The target was a bacterial YCII-related domain-containing protein. Its site was a largely helical surface of mixed charged and hydrophobic residues, and the binder was an antibody Fv. Effects on binding were predicted from modelled interfaces, so neither structures nor outcomes were measured.

Target: MQFLIFLYDATDAGAQERRARIRPDHLKRAEHFQHANHLLIGGALLNDAGDVIGSAAAIQFDTRAELDEWFNTDPYKLGNVWARMEVHNFRVAPHYNIQPIIKETH

Starting design: VH: QVQLVQSGAEVKKPGSSVKVSCKASGYDITSYYVSWVRQAPGQGLEWIGGIIAVLRIINYNAKFQGRVTITVDKSTTTAYMELSSLRSEDTAVYFCARSDFMKPGFPLDVWGQGTTVTVSS VL: DIQMTQSPSSLSASVGDRVTITCKASQSISKFVAWYQQKPGKAPKFLIYAGKRDSSGVPDRFSGSGSGTDFTLTISSLQPEDFATYFCQQVFDLPLTFGQGTKLEIK

Computed backbone of the complex, before any changes:
Amino acid sequence: MQFLIFLYDATDAGAQERRARIRPDHLKRAEHFQHANHLLIGGALLNDAGDVIGSAAAIQFDTRAELDEWFNTDPYKLGNVWARMEVHNFRVAPHYNIQPIIKETH
Amino acid sequence: QVQLVQSGAEVKKPGSSVKVSCKASGYDITSYYVSWVRQAPGQGLEWIGGIIAVLRIINYNAKFQGRVTITVDKSTTTAYMELSSLRSEDTAVYFCARSDFMKPGFPLDVWGQGTTVTVSS
Amino acid sequence: DIQMTQSPSSLSASVGDRVTITCKASQSISKFVAWYQQKPGKAPKFLIYAGKRDSSGVPDRFSGSGSGTDFTLTISSLQPEDFATYFCQQVFDLPLTFGQGTKLEIK
């Protein structure tokens, strides 16, 4: 199943510092999911001034519950960088070379 | 090789505090999710909270919020759980355990041996 | 909070028996269940996550199955060392929660 997701940051005064501090470990986890063909594209969501207000991704899992667990356990969620996730069912256009999910054996 | 070793048993009076230690060896304790779990006599397991120290992420079970403090000392590779305003109901074995937050889910793959805390008047 | 309801609370069995222990989640959690074995006076030992045995010495007679809300731990041929208490745990969302435990006793 493919999803288009929007992850909106918390808006308190400390939120930007938390995002910057947690970002290296978030990106390392994101690379793991990208190498397993879960995360298809990801990036920062920007306002008109170019400030980061969250994240957006195209992502695939076998079920919606797997997506929810991915969100629930991400360092950005655990550390109150992401306040909520907005989820859309999605179909990537055919000309993108989307590879199937790689299943871990151990 | 990967090991969690906890401090010894403690006997406490009601209203006091206890601080349990959990020393890690064979890995970098600051880069894993370290959970604290307790087990009252003859009862099941209850998650207290956890920490990823390098990220300054601390999560508490709301049931314990306000009475518990979880910390890590990187220089000694030791996690701590301090529970205040102790009651007889806090009598339990307290465990530390770790999870790899870089993978899906949070299985507690390594456990400390447990620390018995007895609260009696 | 996600509640985990485990059954039976206890059971008696003989060496060589097949045993099944069940766990039910209060909501759908996909495969995100872990199983632990605990012997008296010892810490829990991690057995199975999402139906996969821990590679660090868990015998192949232990298997886990289920997705959604209903999960099972099966021991295909009981050995003397398998008499213990078994716990399921959801690893889907915080707070982490456990089943009440199943005490497996020798008959």
């Amino acid at each position: 199943m493919q999803f288009l997701i929007f992850l909106y940051d918390a808006t308190d005064a400390g939120a930007q510092e938390r995002r910057a501090r947690i970002r290296p470990d978030h990106l390392k986890r994101a690379e793991h999911f990208q190498h397993a063909n879960h995360l298809l594209i990801g990036g920062a969501l920007l306002n008109d001034a170019g400030d980061v207000i969250g994240s957006a991704a195209a992502i695939q899992f076998d079920t919606r519950a797997e997506l929810d667990e991915w969100f629930n356990t991400d360092p950005y969620k655990l550390g109150n960088v992401w306040a909520r996730m907005e989820v859309h069912n999605f179909r990537v256009a055919p000309h993108y070379n989307i590879q199937p999910i790689i299943k871990e054996t151990h | 090789q990967v090991q969690l070793v906890q401090s010894g048993a403690e006997v406490k009076k009601p209203g006091s505090s206890v601080k349990v230690s959990c020393k890690a060896s064979g890995y970098d304790i600051t880069s894993y999710y370290v959970s604290w779990v307790r087990q009252a006599p003859g009862q099941g397991l209850e998650w207290i909270g956890g920490i990823i120290a390098v990220l300054r992420i601390i999560n508490y079970n709301a049931k314990f919020q306000g009475r518990v403090t979880i910390t890590v000392d990187k220089s000694t590779t030791t996690a701590y759980m301090e529970l205040s305003s102790l009651r007889s109901e806090d009598t339990a074995v307290y465990f530390c355990a770790r999870s790899d937050f870089m993978k899906p889910g949070f299985p507690l793959d390594v456990w400390g041996q447990g620390t018995t805390v007895t609260v009696s008047s | 909070d996600i509640q985990m309801t485990q059954s039976p609370s206890s059971l008696s069995a003989s060496v060589g028996d097949r045993v099944t222990i069940t766990c039910k989640a209060s909501q759908s959690i996909s495969k995100f269940v872990a199983w632990y074995q605990q012997k008296p006076g010892k810490a829990p030992k991690f057995l199975i996550y999402a139906g996969k045995r821990d590679s660090s010495g868990v015998p192949d007679r232990f298997s886990g199955s289920g997705s959604g809300t209903d999960f099972t731990l099966t021991i295909s041929s009981l050995q003397p060392e398998d008499f213990a208490t078994y716990f399921c745990q959801q690893v889907f969302d915080l707070p982490l929660t456990f089943g009440q435990g199943t005490k497996l006793e020798i008959k």

Binder residues are marked HC (heavy chain) or LC (light chain) and numbered sequentially along each chain; unmarked residues are the target's. Each mutant was made from the running best and compared with it.

## Mutant 1: LC V91A

LC V91, in CDR-L3, only grazed E69. The LC V91A variant was predicted to bind about as well, and was not kept. Alanine made no lasting contact, but there was probably little to lose.

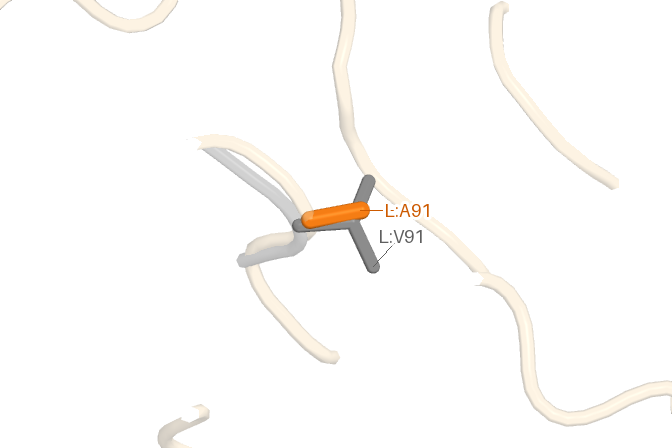
LC V91A, with no target residue near enough to draw; close-ups show old side chains gray, new ones orange and target residues blue. Only one of the repeated predictions is pictured each time, with dashes for its possible hydrogen bonds; the text follows the consensus of the predictions, so the two can differ.

## Mutant 2: HC I57W

HC I57, in CDR-H2, nestled against I22, P75, L78 and G79. With HC I57W, affinity was expected to fall sharply. The mutant could not be placed reliably on the target, so a poor fit of the broad indole ring was only a guess.

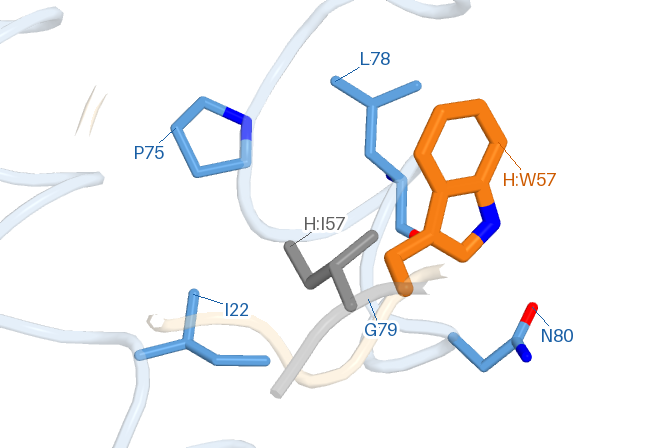
HC I57W with I22, P75, L78, G79 and N80.

## Mutant 3: HC L55F/I57V

HC L55 lay against I22 and D25, its backbone hydrogen-bonded to R21, while HC I57 covered the adjoining patch. The predicted effect of HC L55F/I57V on affinity was strongly detrimental. No trustworthy binding geometry emerged. Reshaping both side chains may have spoiled the fit of CDR-H2, but neither mutation could be blamed alone.

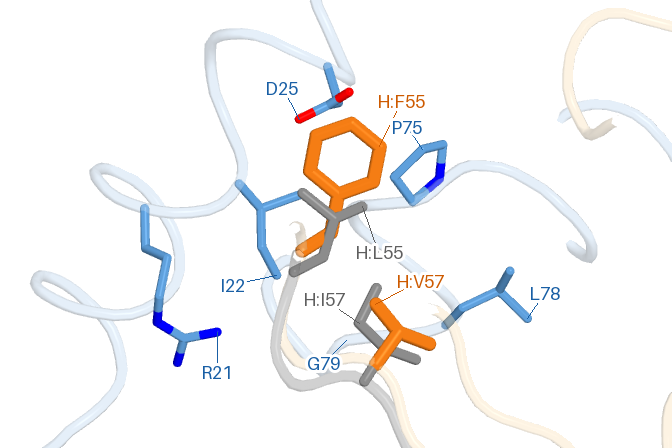
HC L55F/I57V laid onto the earlier design's pose, with R21, I22, D25, P75, L78 and G79.

## Mutant 4: HC F101Y

HC F101, in CDR-H3, rested on P75 and hydrogen-bonded to R29 through its backbone. The computed effect of HC F101Y was stronger binding, and it became the running best. Tyrosine still touched P75, and now also pressed against D25 and hydrogen-bonded to it. The gain probably came from offering that carboxylate a hydroxyl without giving up the ring.

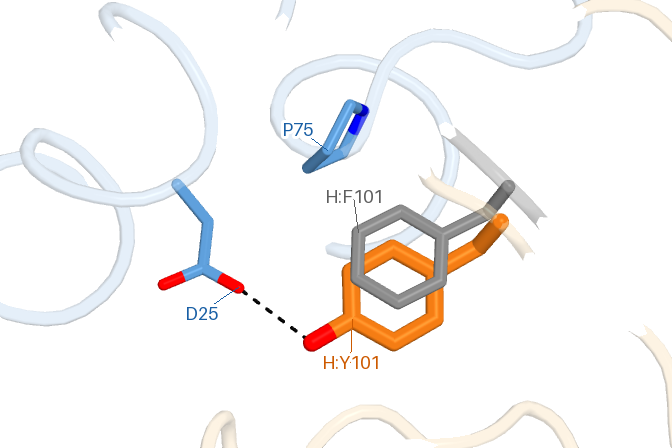
HC F101Y with D25 and P75.

## Mutant 5: HC Y33T

HC Y33, in CDR-H1, brushed L78. HC Y33T gave a worse predicted binder. Threonine had no steady contact, and elsewhere LC K52 lost its contact with H106. The shorter side chain presumably could not help cover the hydrophobic L78.

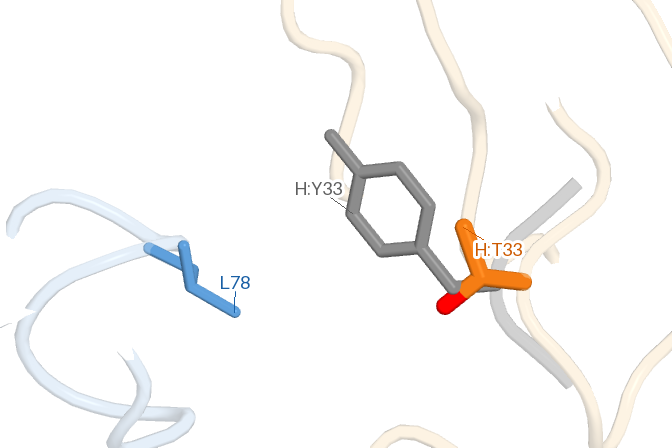
HC Y33T with L78.

## Mutant 6: HC R56D/F106L

HC R56, in CDR-H2, formed a salt bridge with E17 but lay against the likewise positive R21. HC F106, in CDR-H3, touched T73 and L78. The HC R56D/F106L variant was predicted to bind better and became the running best. Aspartate formed a salt bridge with R21, while leucine retained only T73. Turning repulsion into attraction was a plausible cause, though neither mutation was tested alone.

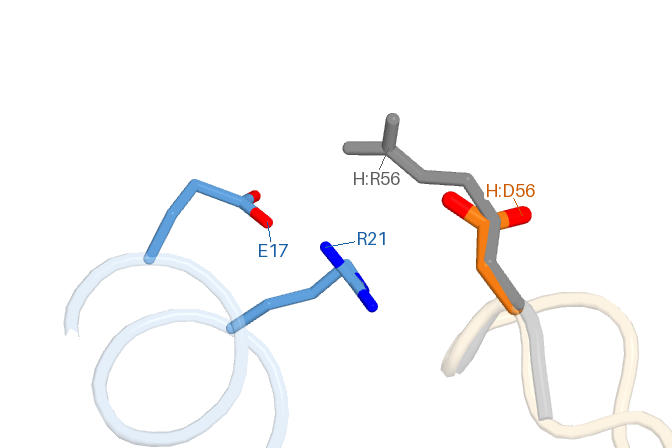
HC R56D with E17 and R21.

## Mutant 7: HC P104K

HC P104, in CDR-H3, sat against F33. With HC P104K, affinity was expected to decrease. Lysine still reached F33, and LC S30 gained contact with A65, so the contacts did not explain the loss.

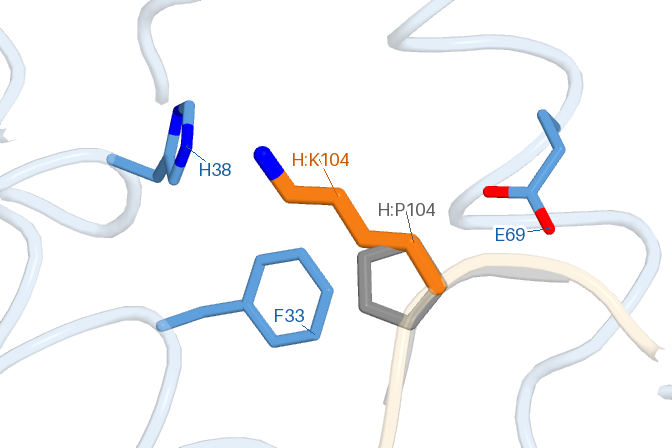
HC P104K with F33, H38 and E69.

## Mutant 8: HC P104R

Arginine next replaced the same proline beside F33. Essentially no effect on affinity was expected from HC P104R, and proline stayed. Arginine found no stable partner, suggesting that the F33 contact was dispensable. Neither positive charge nor losing proline seemed enough to explain the lysine result.

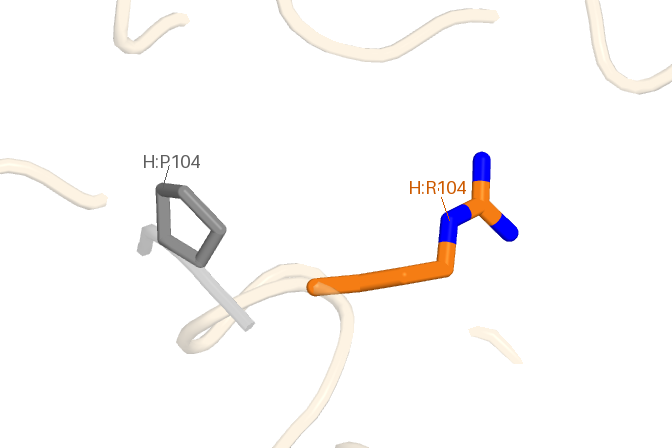
HC P104R, with the old binder laid onto the new pose and no target residue near enough to draw.

## Mutant 9: HC N59V

HC N59, in CDR-H2, hydrogen-bonded to the backbone of L78. The modelled effect of HC N59V was much weaker binding. Valine merely skimmed L78. Its side chain cannot form hydrogen bonds, so it probably left that backbone group without a partner.

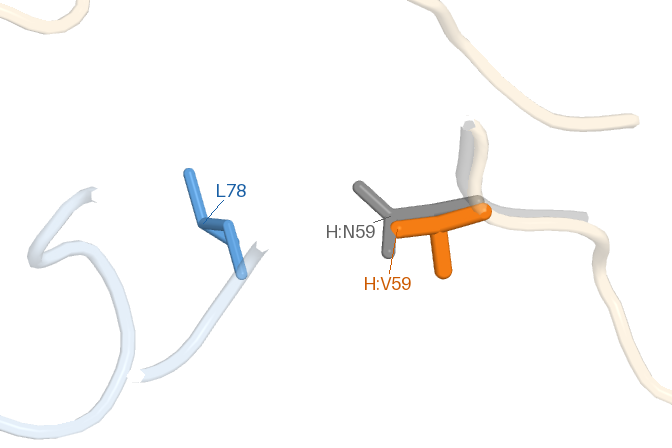
HC N59V with L78.

## Mutant 10: LC V91A

LC V91A was tried again, now alongside HC R56D/F101Y/F106L, where the valine lightly touched E69 and T73. It gave a better predicted binder and became the running best. Alanine made the same faint contacts, which left the gain unexplained. Perhaps the smaller side chain suited the altered CDR-H3.

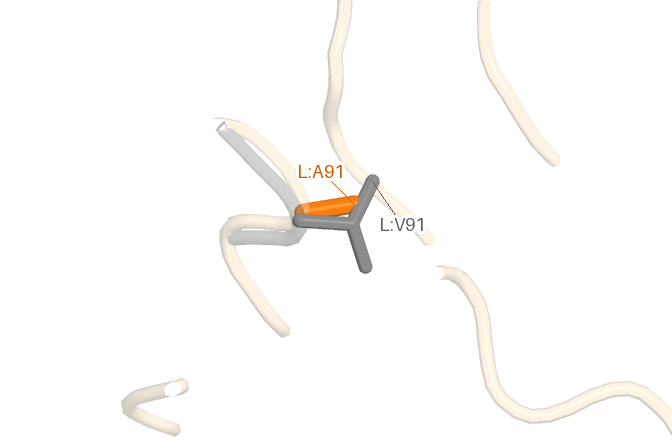
LC V91A, with no target residue close enough to show.

## Mutant 11: HC N59F/Y101R

HC N59 held the L78 backbone, while HC Y101 hydrogen-bonded to D25 and R29 and rested on P75. The HC N59F/Y101R variant was predicted to bind far worse. Phenylalanine lay on L78 without a hydrogen bond, and arginine made only a salt bridge with D25. HC L55 also lost I22, and HC D56 lost its packing and salt bridge with R21. The new ion pair apparently could not repay these losses, though each mutation's share was unclear.

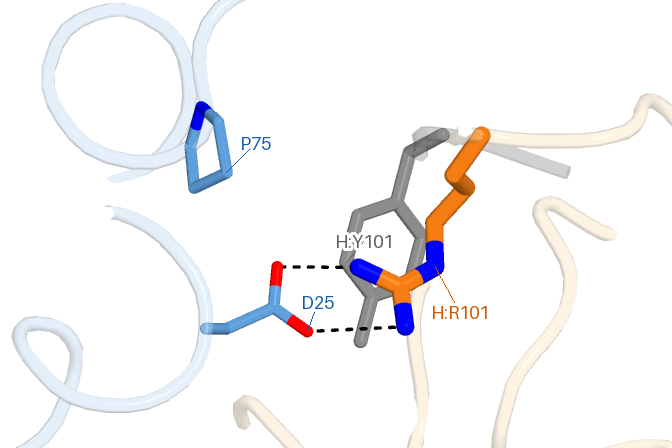
HC Y101R with D25 and P75.

## Mutant 12: HC I57V/G105Y

HC I57 spanned I22, P75, L78 and G79, and the backbone of HC G105, in CDR-H3, hydrogen-bonded to E69. With HC I57V/G105Y, affinity was expected to drop steeply. Valine kept only L78 and G79, and tyrosine just grazed E69, although LC K52 gained a hydrogen bond to the E104 backbone. Thinner packing, the lost E69 bond, or both could have been responsible.

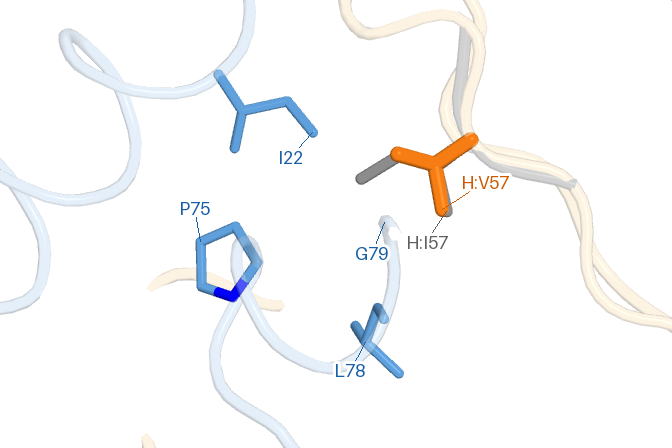
HC I57V with I22, P75, L78 and G79.

## Mutant 13: LC K52E

LC K52, in CDR-L2, had no persistent target contact in the running best. No real effect on affinity was predicted for LC K52E, and lysine stayed. Glutamate was equally unengaged, which probably explained why reversing the charge mattered so little.

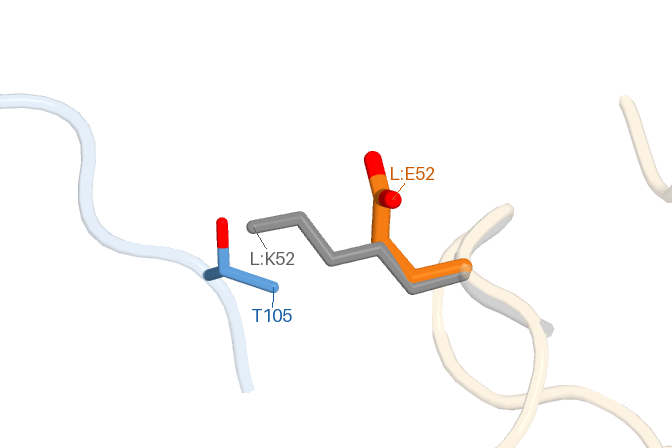
LC K52E with T105.

## Mutant 14: HC Y101P

HC Y101 engaged D25 and P75 with its side chain and R29 with its backbone. The computed effect of HC Y101P was far weaker binding. Only a glancing contact with R29 remained. Proline lacks the aromatic ring and hydroxyl and constrains the backbone, all of which may have contributed.

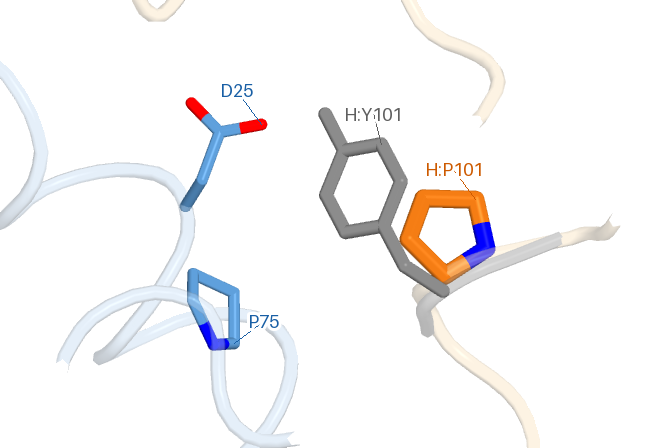
HC Y101P with D25 and P75.

## Mutant 15: HC I57Y

Tyrosine replaced HC I57 on the patch of I22, P75, L78 and G79. HC I57Y brought essentially no change in predicted binding and was not kept. The ring lay against R18, G79 and N80, with a hydrogen bond to N80. HC I52 picked up L78, while HC L55 traded its R21 hydrogen bond and D25 contact for packing against R18 and R21. HC D56 no longer packed against R21. Gains apparently offset losses, so bulk alone seemed not to explain the tryptophan result.

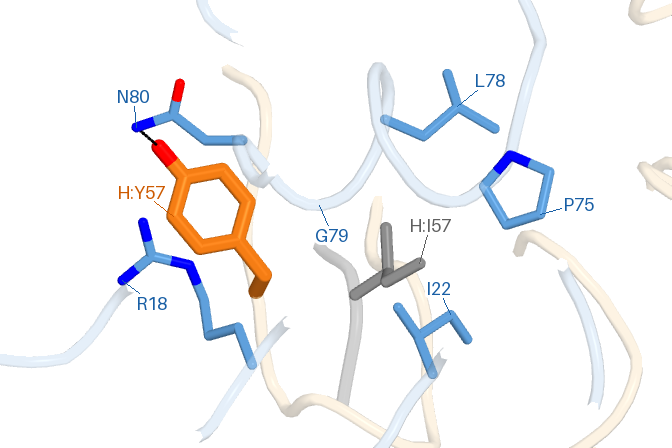
HC I57Y with R18, I22, P75, L78, G79 and N80.

## Mutant 16: LC S30T

LC S30, in CDR-L1, sat against A65. The LC S30T variant was predicted to bind worse. Threonine touched both A65 and E66, so the contacts offered no clear reason; its extra methyl may have fitted awkwardly beside the acid.

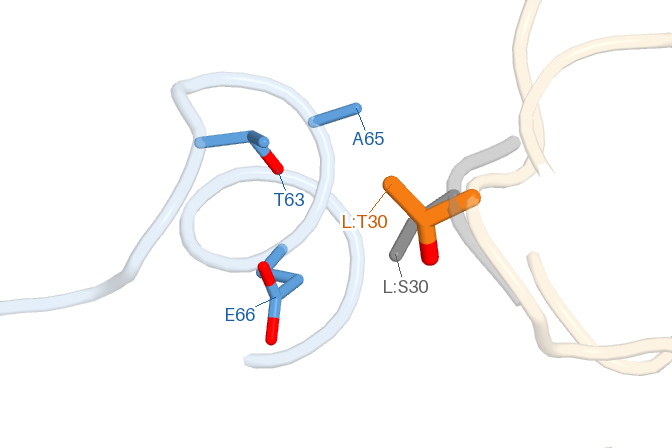
LC S30T with T63, A65 and E66.

## The overall best

The best design carried HC R56D/F101Y/F106L and LC V91A. It was predicted to bind far better than the start, and its interface was modelled with confidence.

Final design: VH: QVQLVQSGAEVKKPGSSVKVSCKASGYDITSYYVSWVRQAPGQGLEWIGGIIAVLDIINYNAKFQGRVTITVDKSTTTAYMELSSLRSEDTAVYFCARSDYMKPGLPLDVWGQGTTVTVSS VL: DIQMTQSPSSLSASVGDRVTITCKASQSISKFVAWYQQKPGKAPKFLIYAGKRDSSGVPDRFSGSGSGTDFTLTISSLQPEDFATYFCQQAFDLPLTFGQGTKLEIK

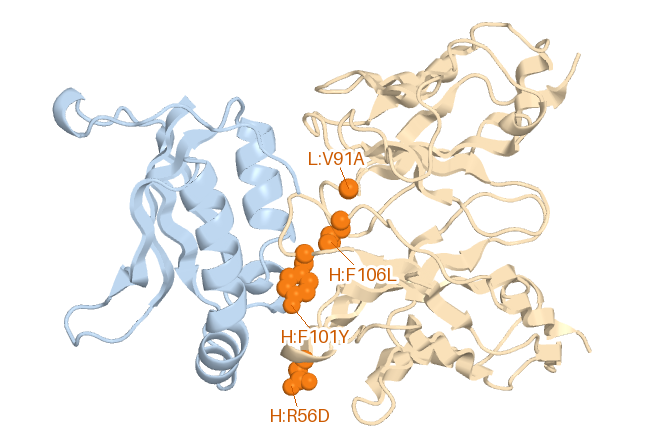
The whole final complex, target pale blue and binder pale orange, with side chains that differ from the start as orange spheres.

The predictions favored an interface built around CDR-H2 and CDR-H3. The clearest preferences were tyrosine at HC 101, pairing a ring against P75 with a hydrogen bond to D25, and asparagine at HC 59 for the L78 backbone. Tyrosine at HC 33 suited L78, and HC 57 accepted isoleucine or, with rearrangement, tyrosine. An acid at HC 56 facing R21 was favored together with leucine at HC 106, and alanine at LC 91 helped only after the heavy chain had changed. LC F32 and LC F92 lay along the helix around E69, but were never varied.

The predictions argued against tryptophan at HC 57, valine at HC 59, proline at HC 101, lysine at HC 104, and threonine at HC 33 or LC 30. Judging only from paired mutations, they also favored keeping HC L55 and HC G105, and avoiding valine at HC 57, phenylalanine at HC 59 and arginine at HC 101.